# Fitting a minibinder to a basic patch on OsmC

A surface rich in lysine and arginine poses two chemical problems at once. These side chains end in positive charges that need water or a polar partner, yet their long hydrocarbon stems can pack like nonpolar residues. A binder has to put acid and hydrocarbon in the appropriate places, often very close together.

The target here, osmotically inducible protein OsmC from Bacteroidota, offers such a surface, with a few hydrophobic residues among the charges. All structures and binding effects below come from a computational model's assessment of the interface, not from measurement.

Target sequence: MSHIVTTSYNLGMSFTSHIDSHTLQMESSVPGNDSPGAPSPKKLMLASLTGCTGVDIVSILEKMKVSFSDFTITAIADLSASHPQIYNRVKLEYRIKIDEAERPRMERAMKLSEEKYCGVMAMFKAFATIETHLEIVPQ

Starting minibinder, 68 residues: RNFSSAADRAAYERAFEELLDLYDELKARGLVSPEVLRTFDAQVMGDGREDDRIEERVAALRRALDAN

The predicted pose of the binder on its target:
Amino acid sequence: MSHIVTTSYNLGMSFTSHIDSHTLQMESSVPGNDSPGAPSPKKLMLASLTGCTGVDIVSILEKMKVSFSDFTITAIADLSASHPQIYNRVKLEYRIKIDEAERPRMERAMKLSEEKYCGVMAMFKAFATIETHLEIVPQ
Amino acid sequence: RNFSSAADRAAYERAFEELLDLYDELKARGLVSPEVLRTFDAQVMGDGREDDRIEERVAALRRALDAN
Repeated sequence: MSHIVTTSYNLGMSFTSHIDSHTLQMESSVPGNDSPGAPSPKKLMLASLTGCTGVDIVSILEKMKVSFSDFTITAIADLSASHPQIYNRVKLEYRIKIDEAERPRMERAMKLSEEKYCGVMAMFKAFATIETHLEIVPQ
Repeated sequence: RNFSSAADRAAYERAFEELLDLYDELKARGLVSPEVLRTFDAQVMGDGREDDRIEERVAALRRALDAN
């Protein structure tokens, strides 16, 4: 079964992608306007990465019966110097409010996502170095 | 998930850790069969309605390891 995404041109540098029953706005900056009304297409790859591993980790923590809150994942990505400019290094900063005693379970959930379940992570590892960091916020 | 006692929760948590350790060992030895993979994925990412099968699933992975 193939996944289908249709991206339609609107105006200027603005596009709308249709994904199943949902839509997603994209817009590239132009000279004279560096505050577009929607995220740029390339940065949406970072949103996909953080979202994909985030879903895995939530699912796994629920199966481990770990209670948590305030879970965020931040991707900090560097671009290559030459064209085409790709993300060649991505730092993922996981931040989560859990009991410190649960740190090993959180770390295993992160490892399972990174190494087994997250397809977007696997795709990124084909072209980028991924570094991860975990910050636990005490309950 | 609701547990009927703190001991039942602790037993589940220990079994989950053992499941993970067994999978890591099977993987390190190149012994992850399709059956091992299905068993592991069912507990870790599957429908939570059957999470009480964890001891059965741990036993299955242990048997796979012991058979080699």

In the starting model, the binder's first helix lies against target residues including K63, M64, K65, R105 and R108. Its second helix covers the target's I60, L112, K116 and Y117. Each step makes one mutation in the binder and compares the result with the running best, which is initially the starting design.

## Step 1: L20→A

Binder L20, in the first helix, rests against target R108 and also shares a backbone hydrogen bond with it. Cutting it back to alanine brings a large predicted loss, so leucine stays. A20 still touches R108, but the hydrogen bond disappears, as does binder M45's contact with target D56. A methyl group probably fills too little of the space that leucine occupies.

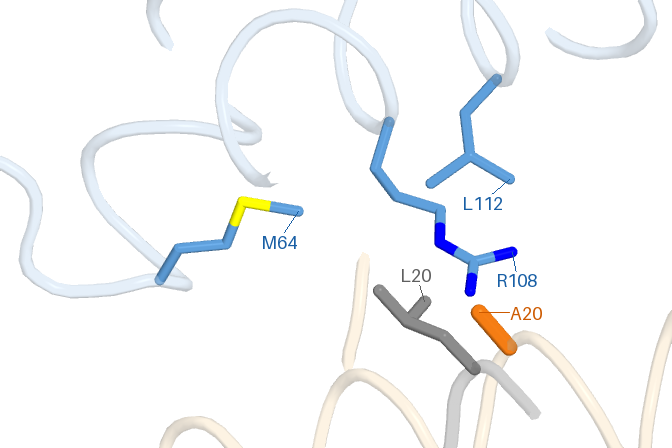
L20→A beside target M64, R108 and L112, with the old side chain in gray, the new one in orange and target residues in blue. Here and below, any dashes link polar atoms that lie close in one sampled model; some don't hold up in repeat predictions, and the text doesn't count them.

## Step 2: F40→L

On the second helix, binder F40 lies against target L112 and K116. With leucine there, computed binding goes down, and the mutation is dropped. L40 reaches only K116. Binder Y23 shifts from target K116 to L112, while binder E17 loses its salt bridge to target R108 and binder M45 leaves target D56. The aromatic ring seems to span a gap that leucine cannot.

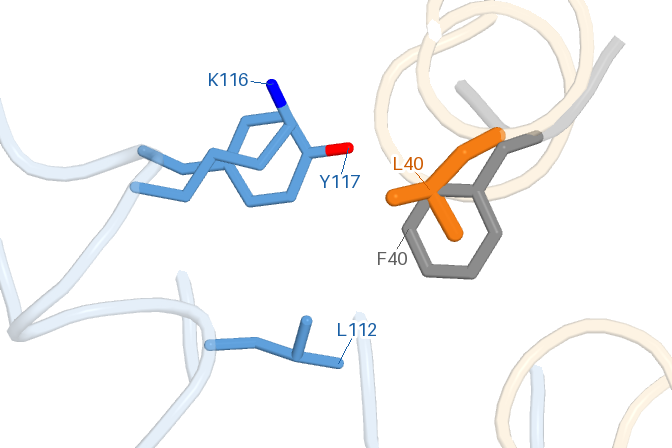
F40→L with target L112, K116 and Y117.

## Step 3: E17→Q

Binder E17, in the first helix, forms salt bridges with target R105 and R108. Glutamine, similar in shape but neutral, is predicted to be tolerated, leaving the running best unchanged. Q17 makes no lasting contact with the target, and binder L20, D21 and Y23 each lose an interaction too. These salt bridges may be worth little because water competes well for exposed charges.

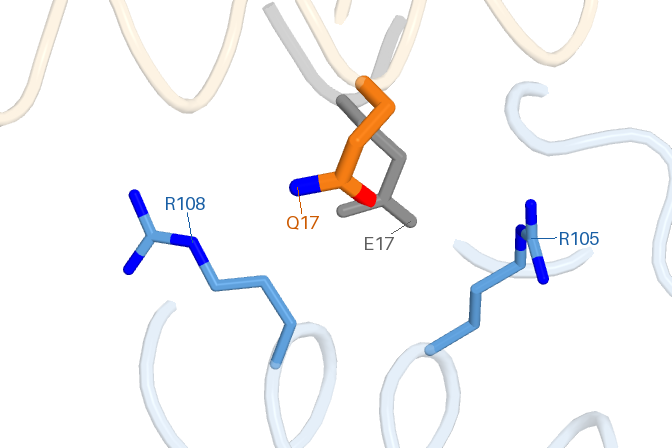
E17→Q with target R105 and R108.

## Step 4: L20→E

This mutation puts an acid where binder L20 meets target R108. Computed binding falls steeply, and leucine is retained. The model cannot place this variant reliably, so there are no new contacts to interpret. Taken with the alanine result, this suggests that the position needs nonpolar bulk, even with an arginine next door.

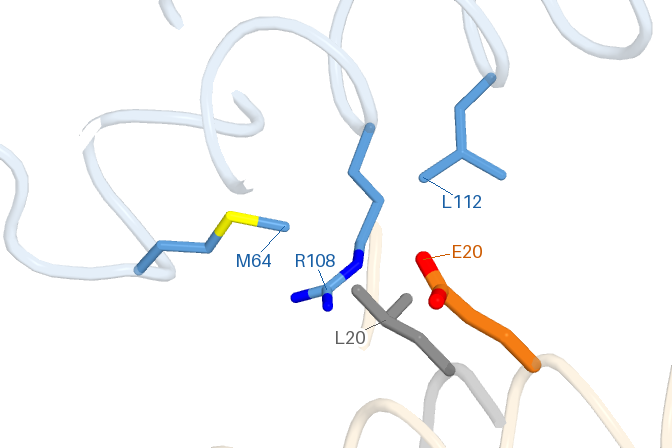
L20→E with target M64, R108 and L112.

## Step 5: F16→M

Binder F16 extends from the first helix onto target K63 and M64. Methionine leaves computed binding about level and is not adopted. M16 touches both residues, and binder D47 gains a backbone hydrogen bond to target K63, while binder E17, M45 and D51 each give up a contact. A long, flexible nonpolar chain can apparently stand in for the ring.

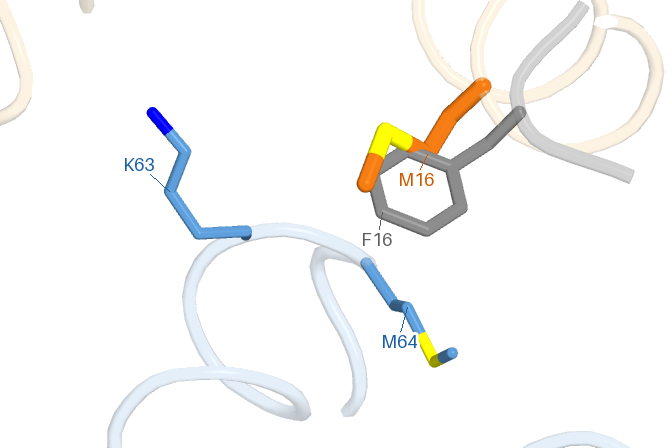
F16→M with target K63 and M64.

## Step 6: M45→D

At the end of the second helix, binder M45 stretches across target D56, S59, I60 and Y117. Aspartate is predicted to be severely damaging and is discarded. D45 retains only the Y117 contact, and binder V44 loses touch with target I60. The likely cost is placing a negative charge beside both a hydrophobic patch and the target's own acidic D56.

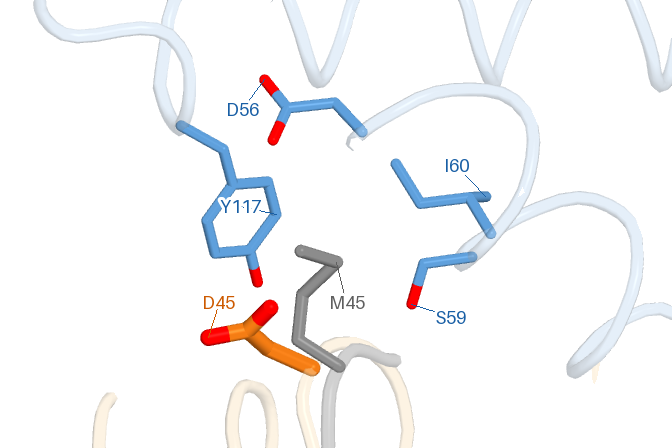
M45→D with target D56, S59, I60 and Y117.

## Step 7: Y23→V

Binder Y23, in the first helix, leans on target K116. Swapping it for valine gives a predicted loss, so tyrosine remains. V23 has no stable target partner, and binder V44 and M45 lose their contacts with target I60 and D56, respectively. Valine is probably too short to reach the lysine, and its branched shape is also less suited to a helix.

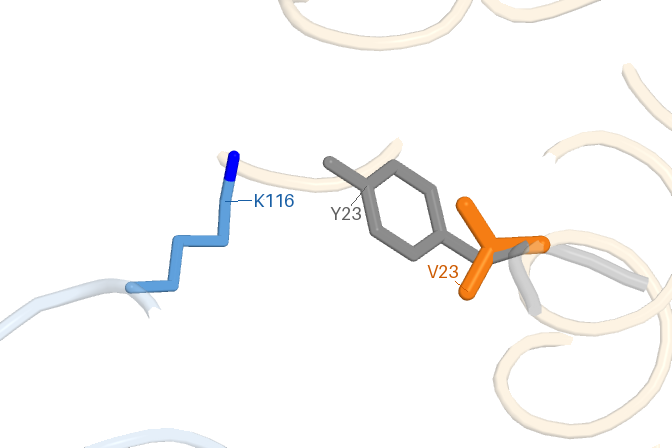
Y23→V with target K116.

## Step 8: M45→I

Binder M45, with its contacts to target D56, S59, I60 and Y117, now becomes isoleucine. The prediction is essentially unchanged, and methionine keeps its place. I45 touches only Y117, just as aspartate does. Since the two fare so differently, nonpolar character appears to matter more here than methionine's full reach.

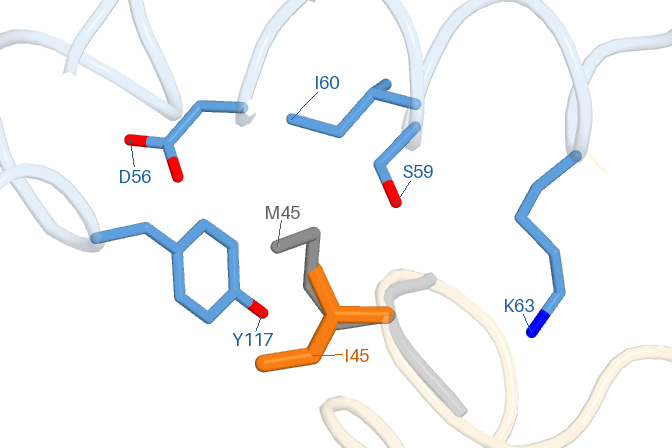
M45→I with target D56, S59, I60, K63 and Y117.

## Step 9: D41→E

Binder D41, in the second helix, forms a salt bridge with target K116 and both packs against and hydrogen bonds to target Y117. Lengthening it to glutamate causes a large predicted loss, and aspartate stays. No dependable bound arrangement emerges for the variant. Because the charge is the same, the inference is that this small network depends on aspartate's exact length.

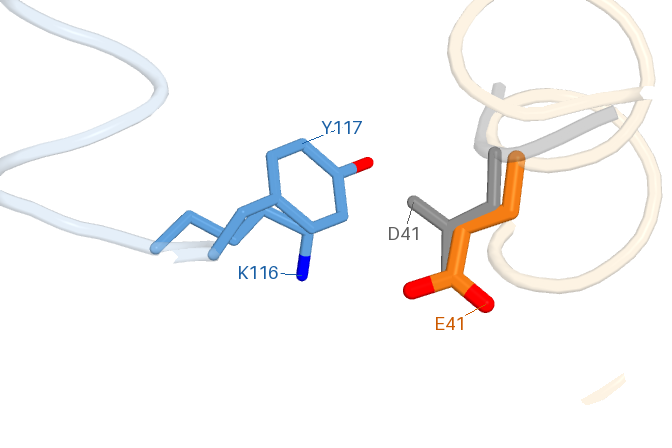
D41→E with target K116 and Y117.

## Step 10: L37→D

One helical turn from D41, binder L37 only grazes target K116. Aspartate is predicted to be advantageous, and this design becomes the running best. D37 forms a salt bridge with K116. The benefit plausibly comes from exchanging an underused hydrophobic group for another acid within reach of the lysine's charged tip.

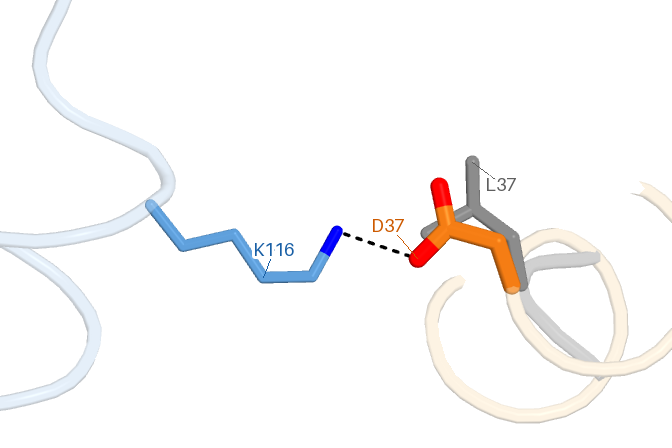
L37→D with target K116.

## Step 11: E13→F

In the running best, binder E13 on the first helix makes only glancing contact with target M64, K65 and R105. Computed binding goes down with phenylalanine, which is set aside. The ring does settle against K65 and R105, so the contacts alone do not explain the loss. It may crowd polar groups without offering them a hydrogen bond.

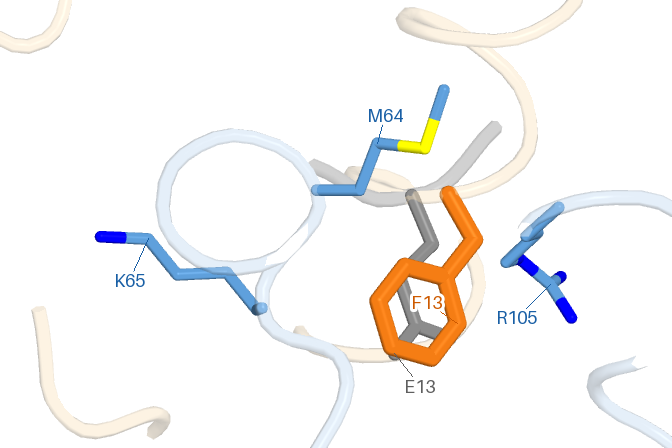
E13→F with target M64, K65 and R105.

## Step 12: E13→Q

The same binder glutamate, at the fringe of target M64, K65 and R105, changes to glutamine. The result is a predicted gain, and the running best now carries L37→D + E13→Q. Q13 hydrogen bonds to the backbone of M64 and K65 and rests against R105. Its amide can donate hydrogen bonds, which neither the glutamate nor the phenylalanine side chain can. That probably matters more than simply removing the charge.

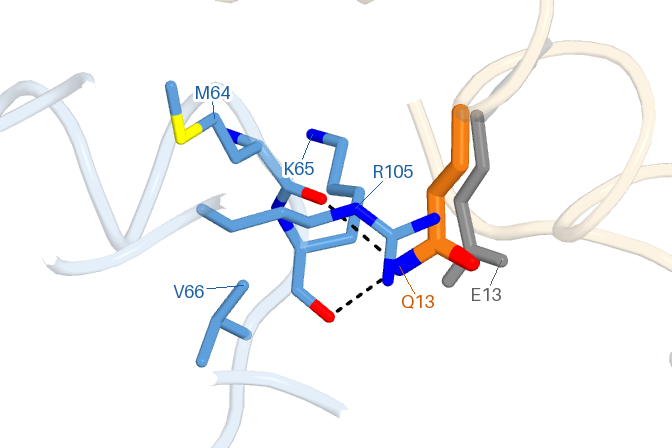
E13→Q with target M64, K65, V66 and R105.

## Step 13: F16→L

Leucine replaces binder F16, which covers target K63 and M64. This is predicted to be damaging, so phenylalanine is kept. L16 touches only M64, and binder Q13 loses its hydrogen bond to the backbone of target K65, although binder D47 gains a backbone hydrogen bond to target K63. Phenylalanine and methionine both reach K63, suggesting that leucine lacks the necessary length.

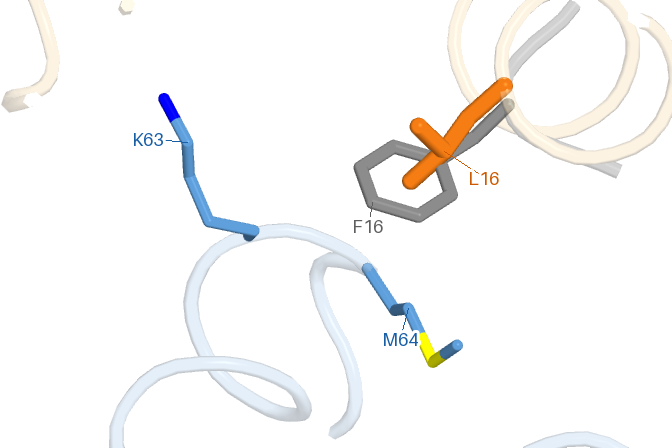
F16→L with target K63 and M64.

## Step 14: D37→F

Binder D37, paired with target K116 in a salt bridge, becomes phenylalanine. Computed binding drops, and the running best keeps its aspartate. F37 merely brushes the lysine, and a new backbone hydrogen bond between binder D47 and target K63 evidently does not compensate. Both hydrophobic residues tried here trail aspartate, which points to charge pairing as the useful feature.

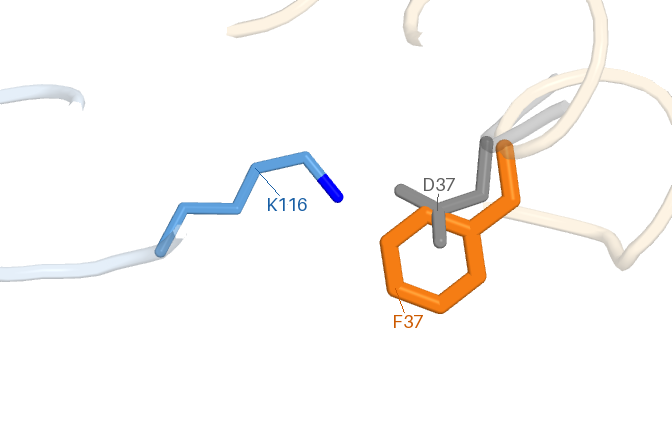
D37→F with target K116.

## Step 15: D8→E

Binder D8, early in the first helix, has no persistent contact with the target. Glutamate is predicted to be tolerated but is not carried forward. E8 also stays clear of the target, which likely explains why the same lengthening matters so much more at binder position 41.

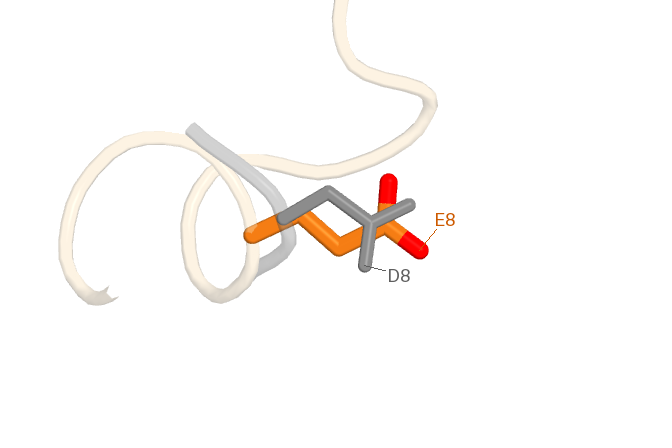
D8→E, with no target residue near enough to draw.

## Step 16: A10→E

Binder A10 is another first-helix residue without a regular target partner. Changing it to glutamate produces neither a predicted gain nor a loss, and alanine stays. E10 finds no partner either. Extra negative charge seems to do little at this distance from the basic surface.

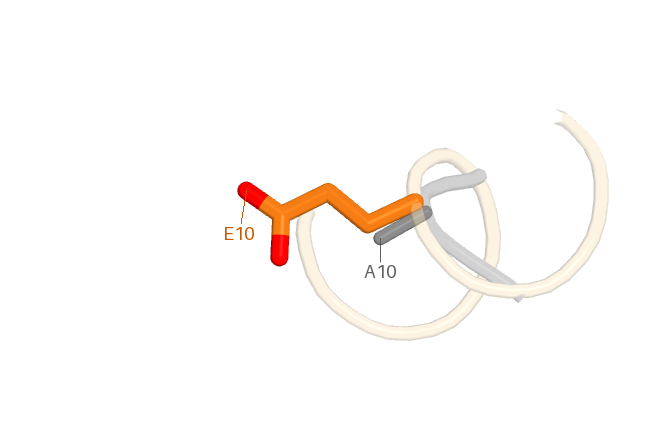
A10→E, with no target residue close enough to show.

## The overall best: L37→D + E13→Q

The best design carries these two mutations. Its computed binding is far better than that of the start, and its interface is modelled with confidence.

Final sequence: RNFSSAADRAAYQRAFEELLDLYDELKARGLVSPEVDRTFDAQVMGDGREDDRIEERVAALRRALDAN

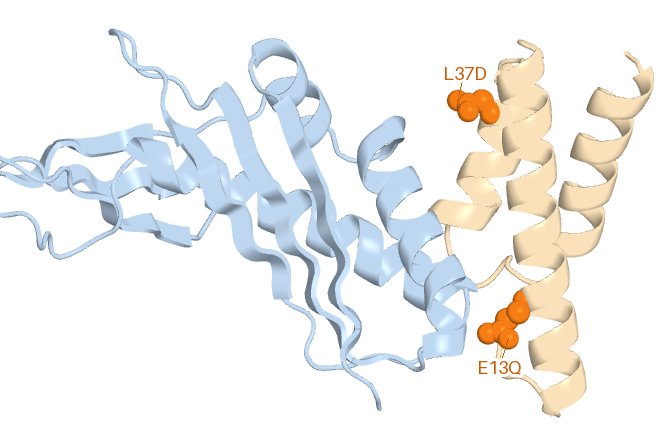
The whole final complex, with the target in pale blue, the binder in pale orange and the side chains from L37→D + E13→Q as orange spheres.

## What this target wants from a binder

The predictions favor a nonpolar center with enough bulk and reach. Binder L20 sits on target R108, while the rings of binder Y23 and F40 cover target K116, with F40 also reaching target L112. Binder position 16 suits phenylalanine or methionine, either of which spans target K63 and M64. Binder position 45 accepts methionine or isoleucine, next to binder V44 at the patch formed by target I60 and Y117.

Around that center, the predictions favor precisely placed polar groups: aspartates at binder positions 37 and 41 for target K116, and glutamine at 13 for the backbone of target M64 and K65. The charge at binder position 17 appears dispensable, and the mutations tried at 8 and 10 make little difference.

The changes to avoid, by these predictions, are acids at binder positions 20 and 45, smaller side chains at 20, 23 and 40, leucine at 16, phenylalanine at 13 or 37, and a longer acid at 41. Positive as this site is, an added acid is expected to help only where it can reach a charged partner without displacing nonpolar packing.